# Fitting a minibinder to an acidic surface of a DUF7792 protein

A surface rich in carboxylates poses an awkward problem: a binder must cover its nonpolar patches while compensating any charged groups it pulls away from water. The site on this DUF7792 domain-containing protein from Pentapetalae was such a surface, with aspartates and glutamates spread around a small hydrophobic patch and a neighbouring loop. Nothing was tested at the bench; all structures and effects on binding were computed predictions.

Target sequence: MTDIVKEILARPIQLADQVTKSADEAQSFKQDCLELKAKTEKLAGLLRQAARASNDLYERPTRRIIDDTEQVLDKALTLVIKCRASGIMKRMFTIIPAAAFRKISMQLENSIGDVSWLLRVSAPADDRDDEYLGLPPIAANEPILCLIWEQIAILYTGSLEDRSDAAASLVSLARDNDRYGKLIIEEGGVAPLLKLAKEGKMEGQENAARAVGLLGRDPESVEQIVNAGVCTVFAKILKEGHMKVQVVVAWAVSELAAHHPKCQDHFAQKQHNSISRQSSCV

Starting minibinder, 94 residues: MTPREKLINRHKRRLANQAKGELAPNRARGSPQYFLDLIERIIEAAENPDIDYSKRKLRKYRKELDRYFKATENEFEKVSVIRLKPHIRKILRH

In silico complex, binder last:
């Protein structure tokens, strides 16, 4: 079995060790290099924690955050290697602006925050004292994406009440902008929404079905939604579910079927196999 | 202190801390004064010992958050509204 998360963590950890070693060999800016070393050692500790917890990490934000962290460590390494420069000629052509250390130091702090967030958001919500968890620093550039990551993580690890609230949040996003709906699908939101529709209480089932119906307005997404098992889950609700949930599911089925003739065949087959309830309705 | 009061106090602290974290000045434009005032009114309503009054005010302010969400083009403000609403909803449920 290949653990892609452990694989992508190997290089950032190696880079962090190289930064630490090169900072010890600094010939100029020694205090600045010691400060970068301290932050790099903290980051390396968090990266090793992530490697040990790799099976529990949400893959999409892990890939993005670790890629960003690797780039920061590359820049840190380049900077501290310049501080090893010796000889008159190399020092003349090795320009290190004073602002460079502040910039890399800030980027290292952001990476520490991002990896810390990743570890916290992937942990079970009910046994931590992180009620004050904000979005990660990478959210400054991608606020909606990071919000979607947070909501999807809650759908996987939260209580049924929290999962219902996360589904409602995804409904609001999908209604607001079709681009956000595409992001929700790309970041893996369909599977946990369908699981909530299957396992949840009435409110969670309504919110999940509503979210899936909105996502189904994108023709390219319907096949992914069908492959995730929407037909089986929704057919069972239409047969045995609470009437309030059935209304929302019927609407969601109409959205999926209206834009996708292949999908119409799937739901018509499922409806045929169920006892019809709409002999007098249109 | 009653179990309900403990729940309210917990979610009040979450509302205040989340609003601070989501409106950090380095990455977001400074919050419109209206949005900050709305957050403050939400906290004050959550603190009110009259549960019926508190819930009526929180329902009103939730509607104001929904209108703000639809009107704003600022993605950081959209994030803030989406993350605040579950906490209001939890207070209203208990």
């Amino acid at each position: 079995m290949t653990d892609i998360v452990k694989e992508i963590l190997a290089r950032p950890i190696q880079l962090a060790d190289q930064v630490t070693k090169s900072a010890d060999e600094a010939q100029s800016f020694k205090q600045d290099c010691l400060e970068l070393k301290a932050k790099t050692e903290k980051l390396a500790g968090l990266l090793r924690q992530a490697a040990r917890a790799s099976n529990d990490l949400y893959e999409r934000p892990t890939r993005r955050i670790i890629d960003d962290t690797e780039q920061v460590l590359d820049k840190a390494l380049t900077l501290v290697i310049k501080c090893r420069a010796s000889g008159i000629m190399k020092r003349m052509f090795t320009i290190i602006p004073a602002a460079a250390f502040r910039k890399i130091s800030m980027q290292l702090e952001n990476s520490i925050g991002d990896v810390s967030w990743l570890l916290r958001v992937s942990a079970p919500a009910d046994d931590r004292d992180d009620e004050y968890l904000g979005l990660p620093p990478i959210a400054a550039n991608e606020p909606i994406l990071c919000l979607i990551w947070e909501q999807i993580a809650i759908l996987y690890t939260g209580s049924l009440e929290d999962r219902s609230d996360a589904a409602a949040s995804l409904v609001s996003l999908a209604r607001d902008n079709d681009r956000y709906g595409k992001l929700i699908i790309e970041e893996g939101g369909v599977a946990p929404l369908l699981k909530l529709a299957k396992e949840g209480k009435m409110e969670g089932q309504e919110n999940a079905a509503r979210a899936v119906g909105l996502l189904g307005r994108d023709p390219e997404s319907v096949e992914q939604i069908v492959n995730a098992g929407v037909c089986t889950v929704f057919a069972k609700i239409l047969k045995e579910g609470h009437m309030k949930v059935q209304v929302v599911v019927a609407w969601a089925v109409s959205e999926l079927a209206a834009h996708h003739p292949k999908c119409q065949d799937h739901f018509a087959q499922k409806q045929h196999n169920s006892i019809s309830r709409q002999s007098s309705c249109v | 202190m009653t179990p309900r009061e403990k729940l309210i106090n917990r979610h009040k602290r979450r509302l205040a801390n989340q609003a601070k974290g989501e409106l950090a000045p380095n990455r977001a434009r400074g919050s419109p004064q209206y949005f900050l005032d709305l957050i403050e009114r939400i906290i004050e309503a959550a603190e009110n010992p009259d549960i019926d009054y508190s819930k009526r005010k929180l329902r009103k302010y939730r509607k104001e958050l929904d209108r703000y969400f639809k009107a704003t083009e600022n993605e950081f403000e959209k994030v803030s509204v989406i993350r605040l609403k579950p906490h209001i909803r939890k207070i209203l449920r208990h």

The binder made most of its contacts through helix 4. Its Phe76, Val79 and Ile82 covered the patch around target Pro143, Ile144 and Leu147, while a series of lysines and arginines met the target's acids. Each design was built from, and compared with, the best one so far, called the reference.

## Arg83 to Leu

Binder Arg83, in helix 4, formed a salt bridge with target Glu150, hydrogen-bonded to the backbone of Leu133 and rested against Leu147. Bearing leucine here, the binder was predicted to bind far less strongly, and the substitution was dropped. The variant could not be placed reliably on the target. Leucine can make neither polar interaction, which probably explained the loss.

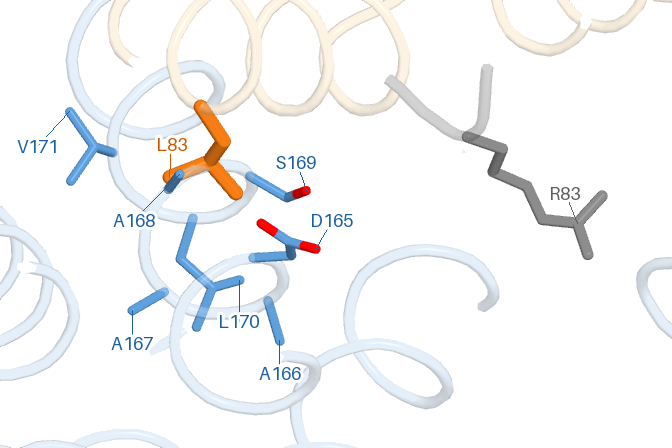
Arg83 to Leu, laid onto the reference pose near target Asp165 to Val171, with the old side chain gray, the new one orange and target residues blue. Each close-up shows one of several predicted models, with close polar atoms joined by dashes; the discussion ignores those that don't recur across predictions.

## Lys78 to His and Arg89 to Asn

Both of these helix 4 residues made salt bridges, Lys78 with target Asp176 and Arg89 with target Asp165. After their replacement by histidine and asparagine, the predicted affinity was far lower, so the reference stood. The binder shifted: His78 hydrogen-bonded to target Tyr180, and Asn89 only grazed Asp165. Binder Glu75 lost its own hydrogen bond to Tyr180, and binder Val79 left target Ile144. Removing positive charge from an acidic interface was a plausible cause, but this design could not apportion the blame.

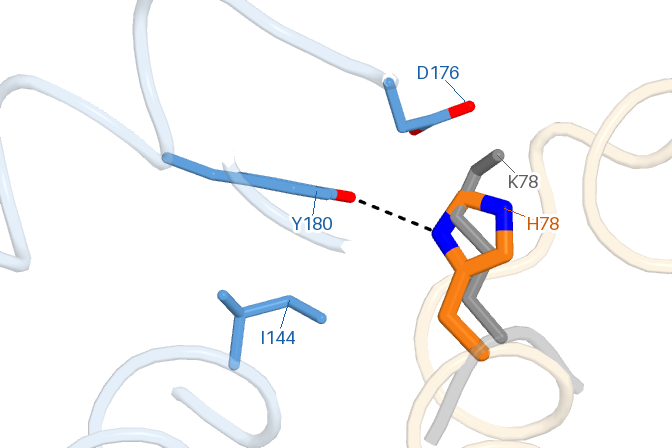
Lys78 to His, with target Ile144, Asp176 and Tyr180.

## Arg89 to His

Here only binder Arg89, the partner of target Asp165, was changed. Histidine yielded a binder predicted to be about equivalent to the reference, and was not kept. His89 hydrogen-bonded to target Glu203, while binder Lys90 came against target Glu161. Either these contacts compensated, or the original salt bridge was worth little.

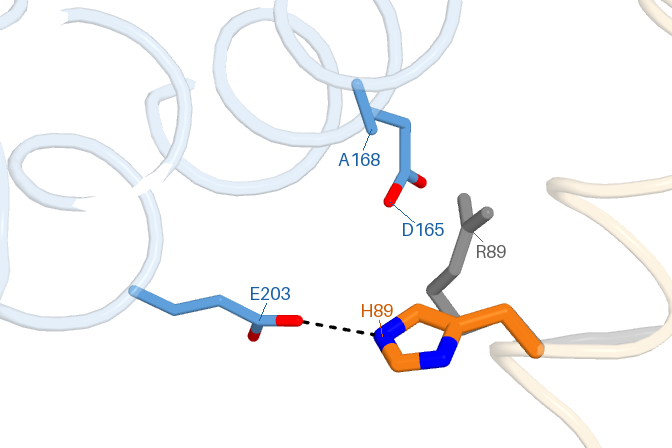
Arg89 to His, with target Asp165, Ala168 and Glu203.

## Arg83 to Met

Methionine, long and flexible but uncharged, replaced the binder arginine that touched target Leu133, Leu147 and Glu150. The binder showed a large loss in computed affinity, and arginine stayed. Met83 still lay against Leu147, but the polar interactions were gone and the pose moved. Taken with leucine, this suggested that nonpolar contact could not stand in for the charge and hydrogen bonding of the guanidinium group.

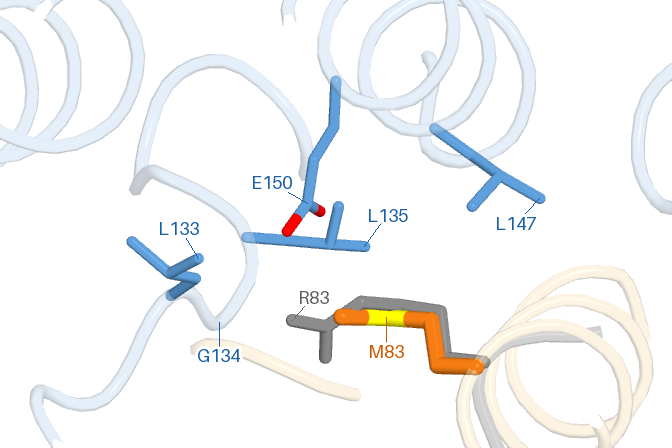
Arg83 to Met, with target Leu133, Gly134, Leu135, Leu147 and Glu150.

## Lys78 to Tyr

Binder Lys78, paired with target Asp176, was now changed on its own, to tyrosine. Predicted engagement of the target waned sharply, and the design was set aside. No dependable binding arrangement emerged. A neutral ring cannot form the salt bridge, and its bulk may also have fitted poorly.

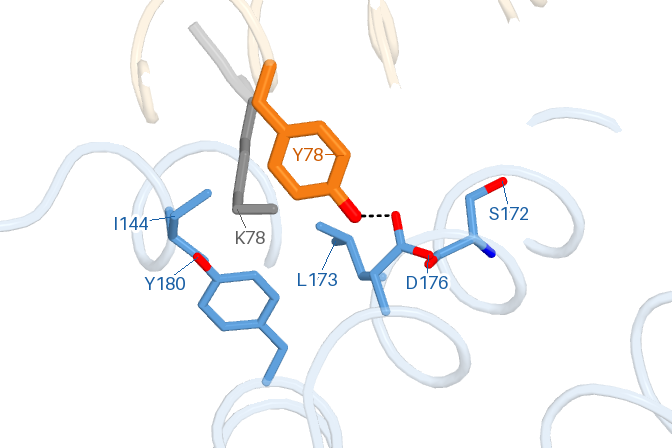
Lys78 to Tyr, with target Ile144, Ser172, Leu173, Asp176 and Tyr180.

## Lys78 to Glu

This substitution reversed the charge facing target Asp176. With glutamate at position 78, the binder was expected to bind much more weakly, so lysine remained. Again the pose was too uncertain to read contacts from. Repulsion between carboxylates was plausible, but the simplest explanation covering histidine, tyrosine and glutamate was the loss of a reliable positive charge.

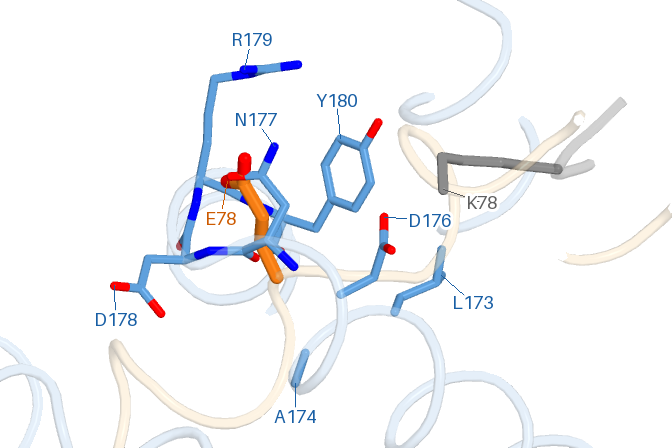
Lys78 to Glu, laid onto the reference pose near target Leu173, Asp176, Asp178, Arg179 and Tyr180.

## Asn17 to Lys and Arg27 to Lys

In binder helix 1, Asn17 only brushed target Tyr132, and Arg27 had no persistent partner on the target. After both became lysine, the modelled affinity was about the same, and neither was retained. Neither lysine held a contact with the target, so the extra positive charge apparently found little to act on.

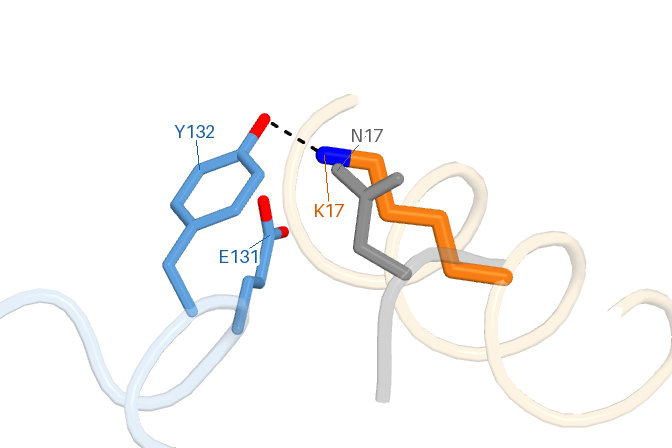
Asn17 to Lys, with target Glu131 and Tyr132.

## Arg13 to Lys and Phe76 to Tyr

Binder Arg13, in helix 1, made no lasting target contact, whereas Phe76 in helix 4 sat against target Ala140 and Pro143. Together, the substitutions yielded a binder predicted to be tighter, which became the reference. Tyr76 touched target Leu135 and Pro143 and hydrogen-bonded to the backbone of Ala140, while Lys13 remained without a partner. The added grip on the target loop was a tempting explanation, but the gain could only be assigned to the pair.

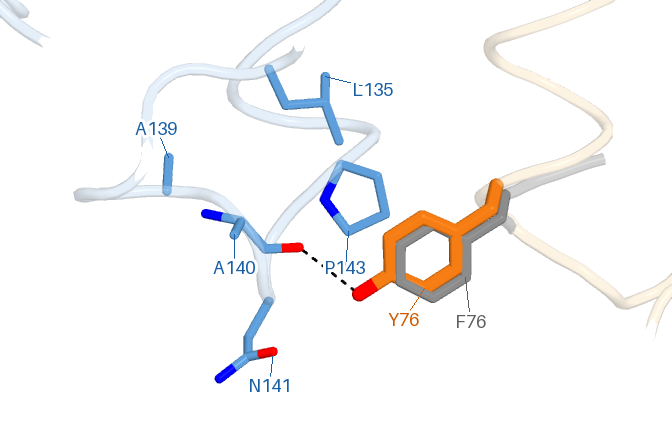
Phe76 to Tyr, with target Leu135, Ala139, Ala140, Asn141 and Pro143.

## Pro25 to Phe

Binder Pro25, in helix 1, scarcely reached target Tyr132. After it became phenylalanine, the binder showed a gain in predicted affinity, and this design took over as the reference. Phe25 settled against target Leu135. Covering that hydrophobic loop residue probably helped, although removing a proline may also have eased the helical backbone.

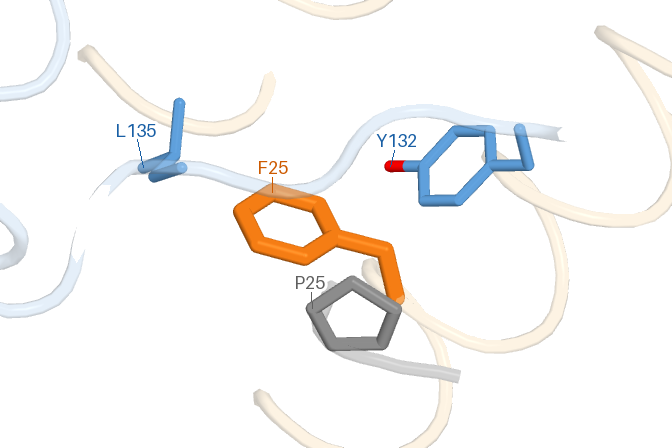
Pro25 to Phe, with target Tyr132 and Leu135.

## Tyr76 to Phe

This reversal removed the hydroxyl from binder Tyr76, which touched target Leu135 and Pro143 and bonded to the Ala140 backbone. Modelled engagement persisted essentially unchanged, and the reference kept tyrosine. Phe76 contacted the same target residues without the hydrogen bond. At least with Phe25 present, the ring seemed sufficient, which left the earlier paired gain without a clear explanation in the contacts.

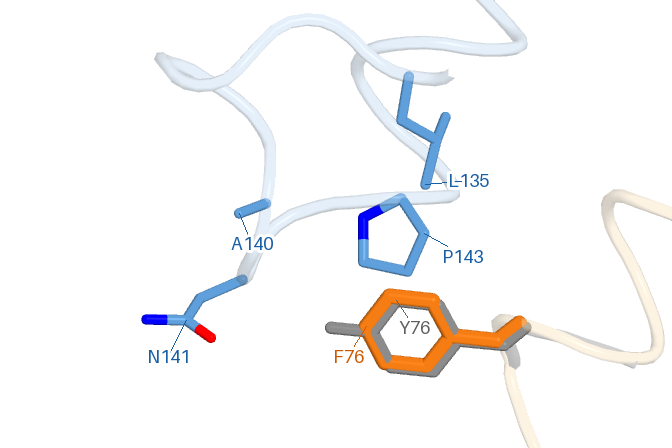
Tyr76 to Phe, with target Leu135, Ala140, Asn141 and Pro143.

## Glu22 to Leu and Phe69 to Tyr

Binder Glu22, in helix 1, lay against target Tyr132, and Phe69, in helix 3, against target Ser172 and Asp176. Bearing both substitutions, the binder was predicted to bind about as strongly as before, and neither was carried forward. Leu22 stayed on Tyr132, while Tyr69 hydrogen-bonded to Asp176 but left Ser172. Binder Gln18 traded its Tyr132 contact for a hydrogen bond to the target's Glu131 backbone, and binder Ile82 reached target Leu173. These exchanges may simply have balanced out.

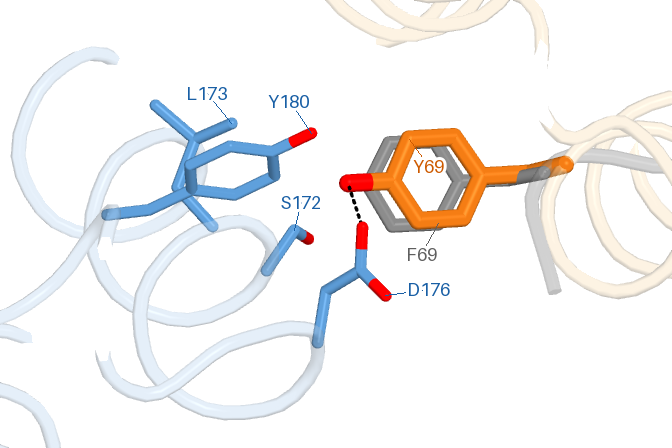
Phe69 to Tyr, with target Ser172, Leu173, Asp176 and Tyr180.

## Lys85 to Asn

Binder Lys85, in helix 4, made only glancing contact with target Ser172. After the change to asparagine, the computed affinity was much the same, and the reference stood. Asn85 had no steady hold on the target. Unlike Lys78, this lysine had no acidic partner there, which likely made its charge dispensable.

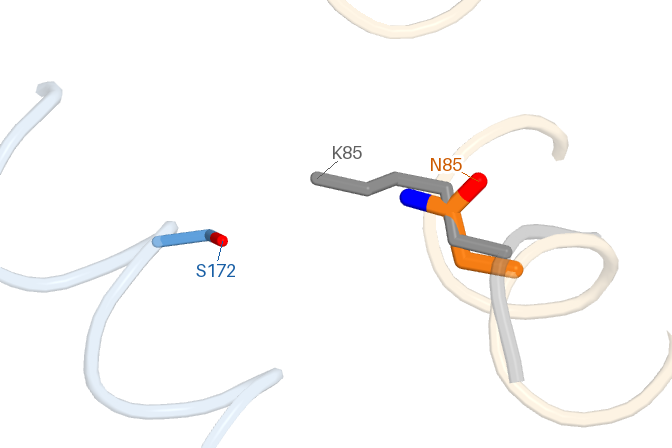
Lys85 to Asn, with target Ser172.

## Glu22 to Leu

Binder Glu22, resting on target Tyr132, was now replaced alone. Leucine gave a binder predicted to match the reference, and was not adopted. It kept the contact with Tyr132, which binder Gln18 again left, this time for the backbone of target Asp129. Binder Arg14 also met Asp129 and formed a salt bridge with target Asp126. Glutamate's methylene groups apparently served the tyrosine about as well as leucine did.

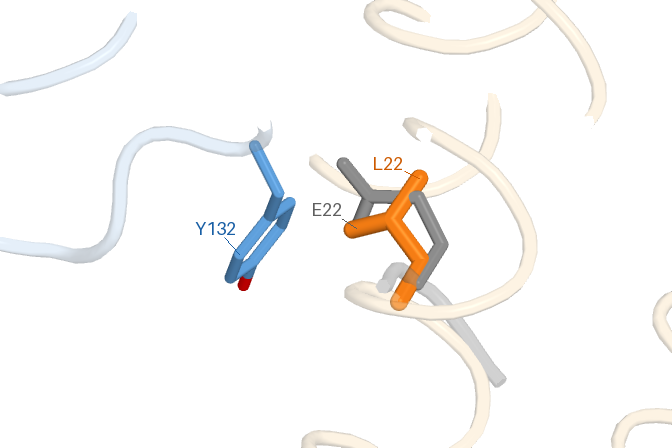
Glu22 to Leu, with target Tyr132.

## Arg89 to Tyr

In the reference, binder Arg89 still formed its salt bridge with target Asp165. After substitution by tyrosine, the binder showed near parity in predicted affinity, and arginine was retained. Tyr89 hardly touched Asp165, and binder Arg93 lost its bridge to target Glu203. Position 89 thus looked permissive, pointing to Lys78 to His as the likelier cause of the loss seen alongside Asn89.

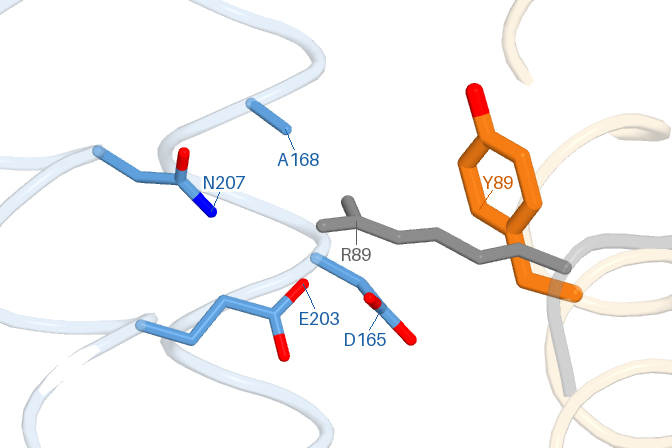
Arg89 to Tyr, with target Asp165, Ala168, Glu203 and Asn207.

## Arg93 to Tyr

Binder Arg93, at the end of helix 4, formed salt bridges with target Glu161, Asp165 and Glu203. Predicted engagement by the tyrosine variant held roughly steady, leaving the reference in place. Tyr93 kept no stable target contact, but binder Arg89 now paired with Glu161. Neighbouring cations could perhaps cover for one another, and salt bridges open to water often contribute little.

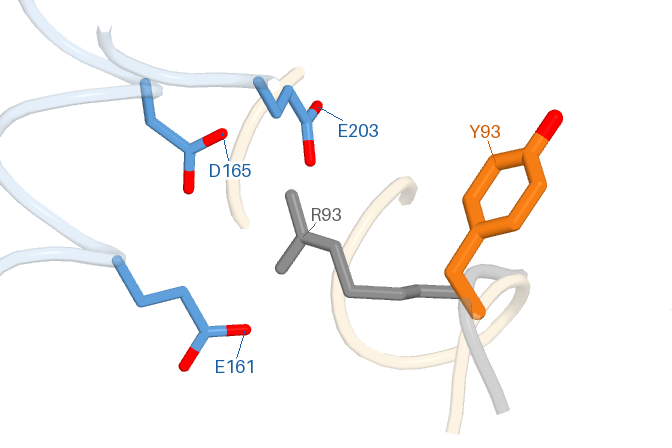
Arg93 to Tyr, with target Glu161, Asp165 and Glu203.

## Lys90 to His

Binder Lys90, in helix 4, leaned on target Glu161 and paired with Asp162. Carrying histidine instead, the binder was modelled to bind with similar strength, and lysine stayed. His90 hydrogen-bonded to target Glu161 and Asp165, which may have offset the missing salt bridge.

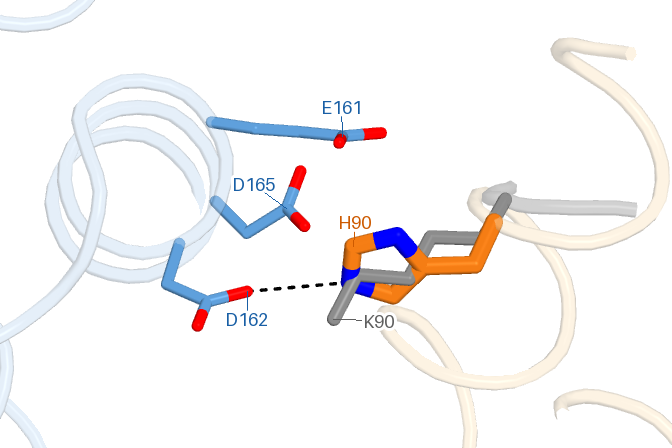
Lys90 to His, with target Glu161, Asp162 and Asp165.

## Arg13 to Lys, Pro25 to Phe and Phe76 to Tyr together

The best design overall carried these three substitutions. It was predicted to bind far better than the starting binder, with a confidently modelled interface.

Final sequence: MTPREKLINRHKKRLANQAKGELAFNRARGSPQYFLDLIERIIEAAENPDIDYSKRKLRKYRKELDRYFKATENEYEKVSVIRLKPHIRKILRH

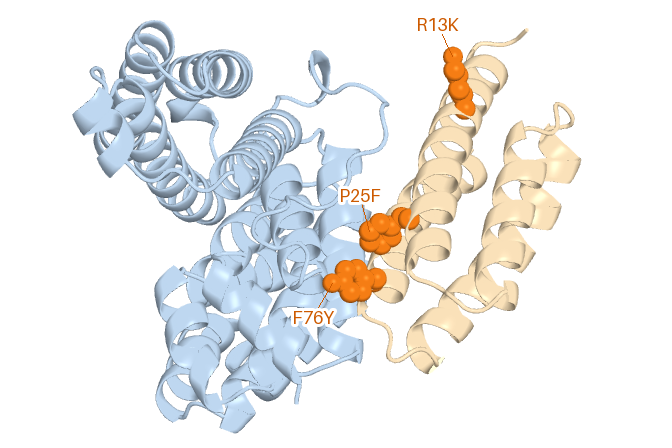
The whole final complex, with the target pale blue, the binder pale orange and the side chains that differ from the start as orange spheres.

For this target, the predictions favored two precisely placed cations on binder helix 4: Lys78 facing target Asp176, and Arg83 reaching target Glu150 and the Leu133 backbone. Every replacement tried at either position came with a large predicted loss, so neutral or acidic side chains there were the main thing to avoid. Between them, binder Val79 and Ile82 covered the hydrophobic patch, and nearby Glu75 paired with target Arg179, although none of these three was varied.

Beside target Leu135, the predictions favored phenylalanine over proline at binder position 25 and, with it, accepted either tyrosine or phenylalanine at 76. They were largely indifferent to the changes tried at binder positions 17, 22, 27, 69 and 85. Positions 89, 90 and 93 could each give up their charge singly, but removing those charges together was not tested.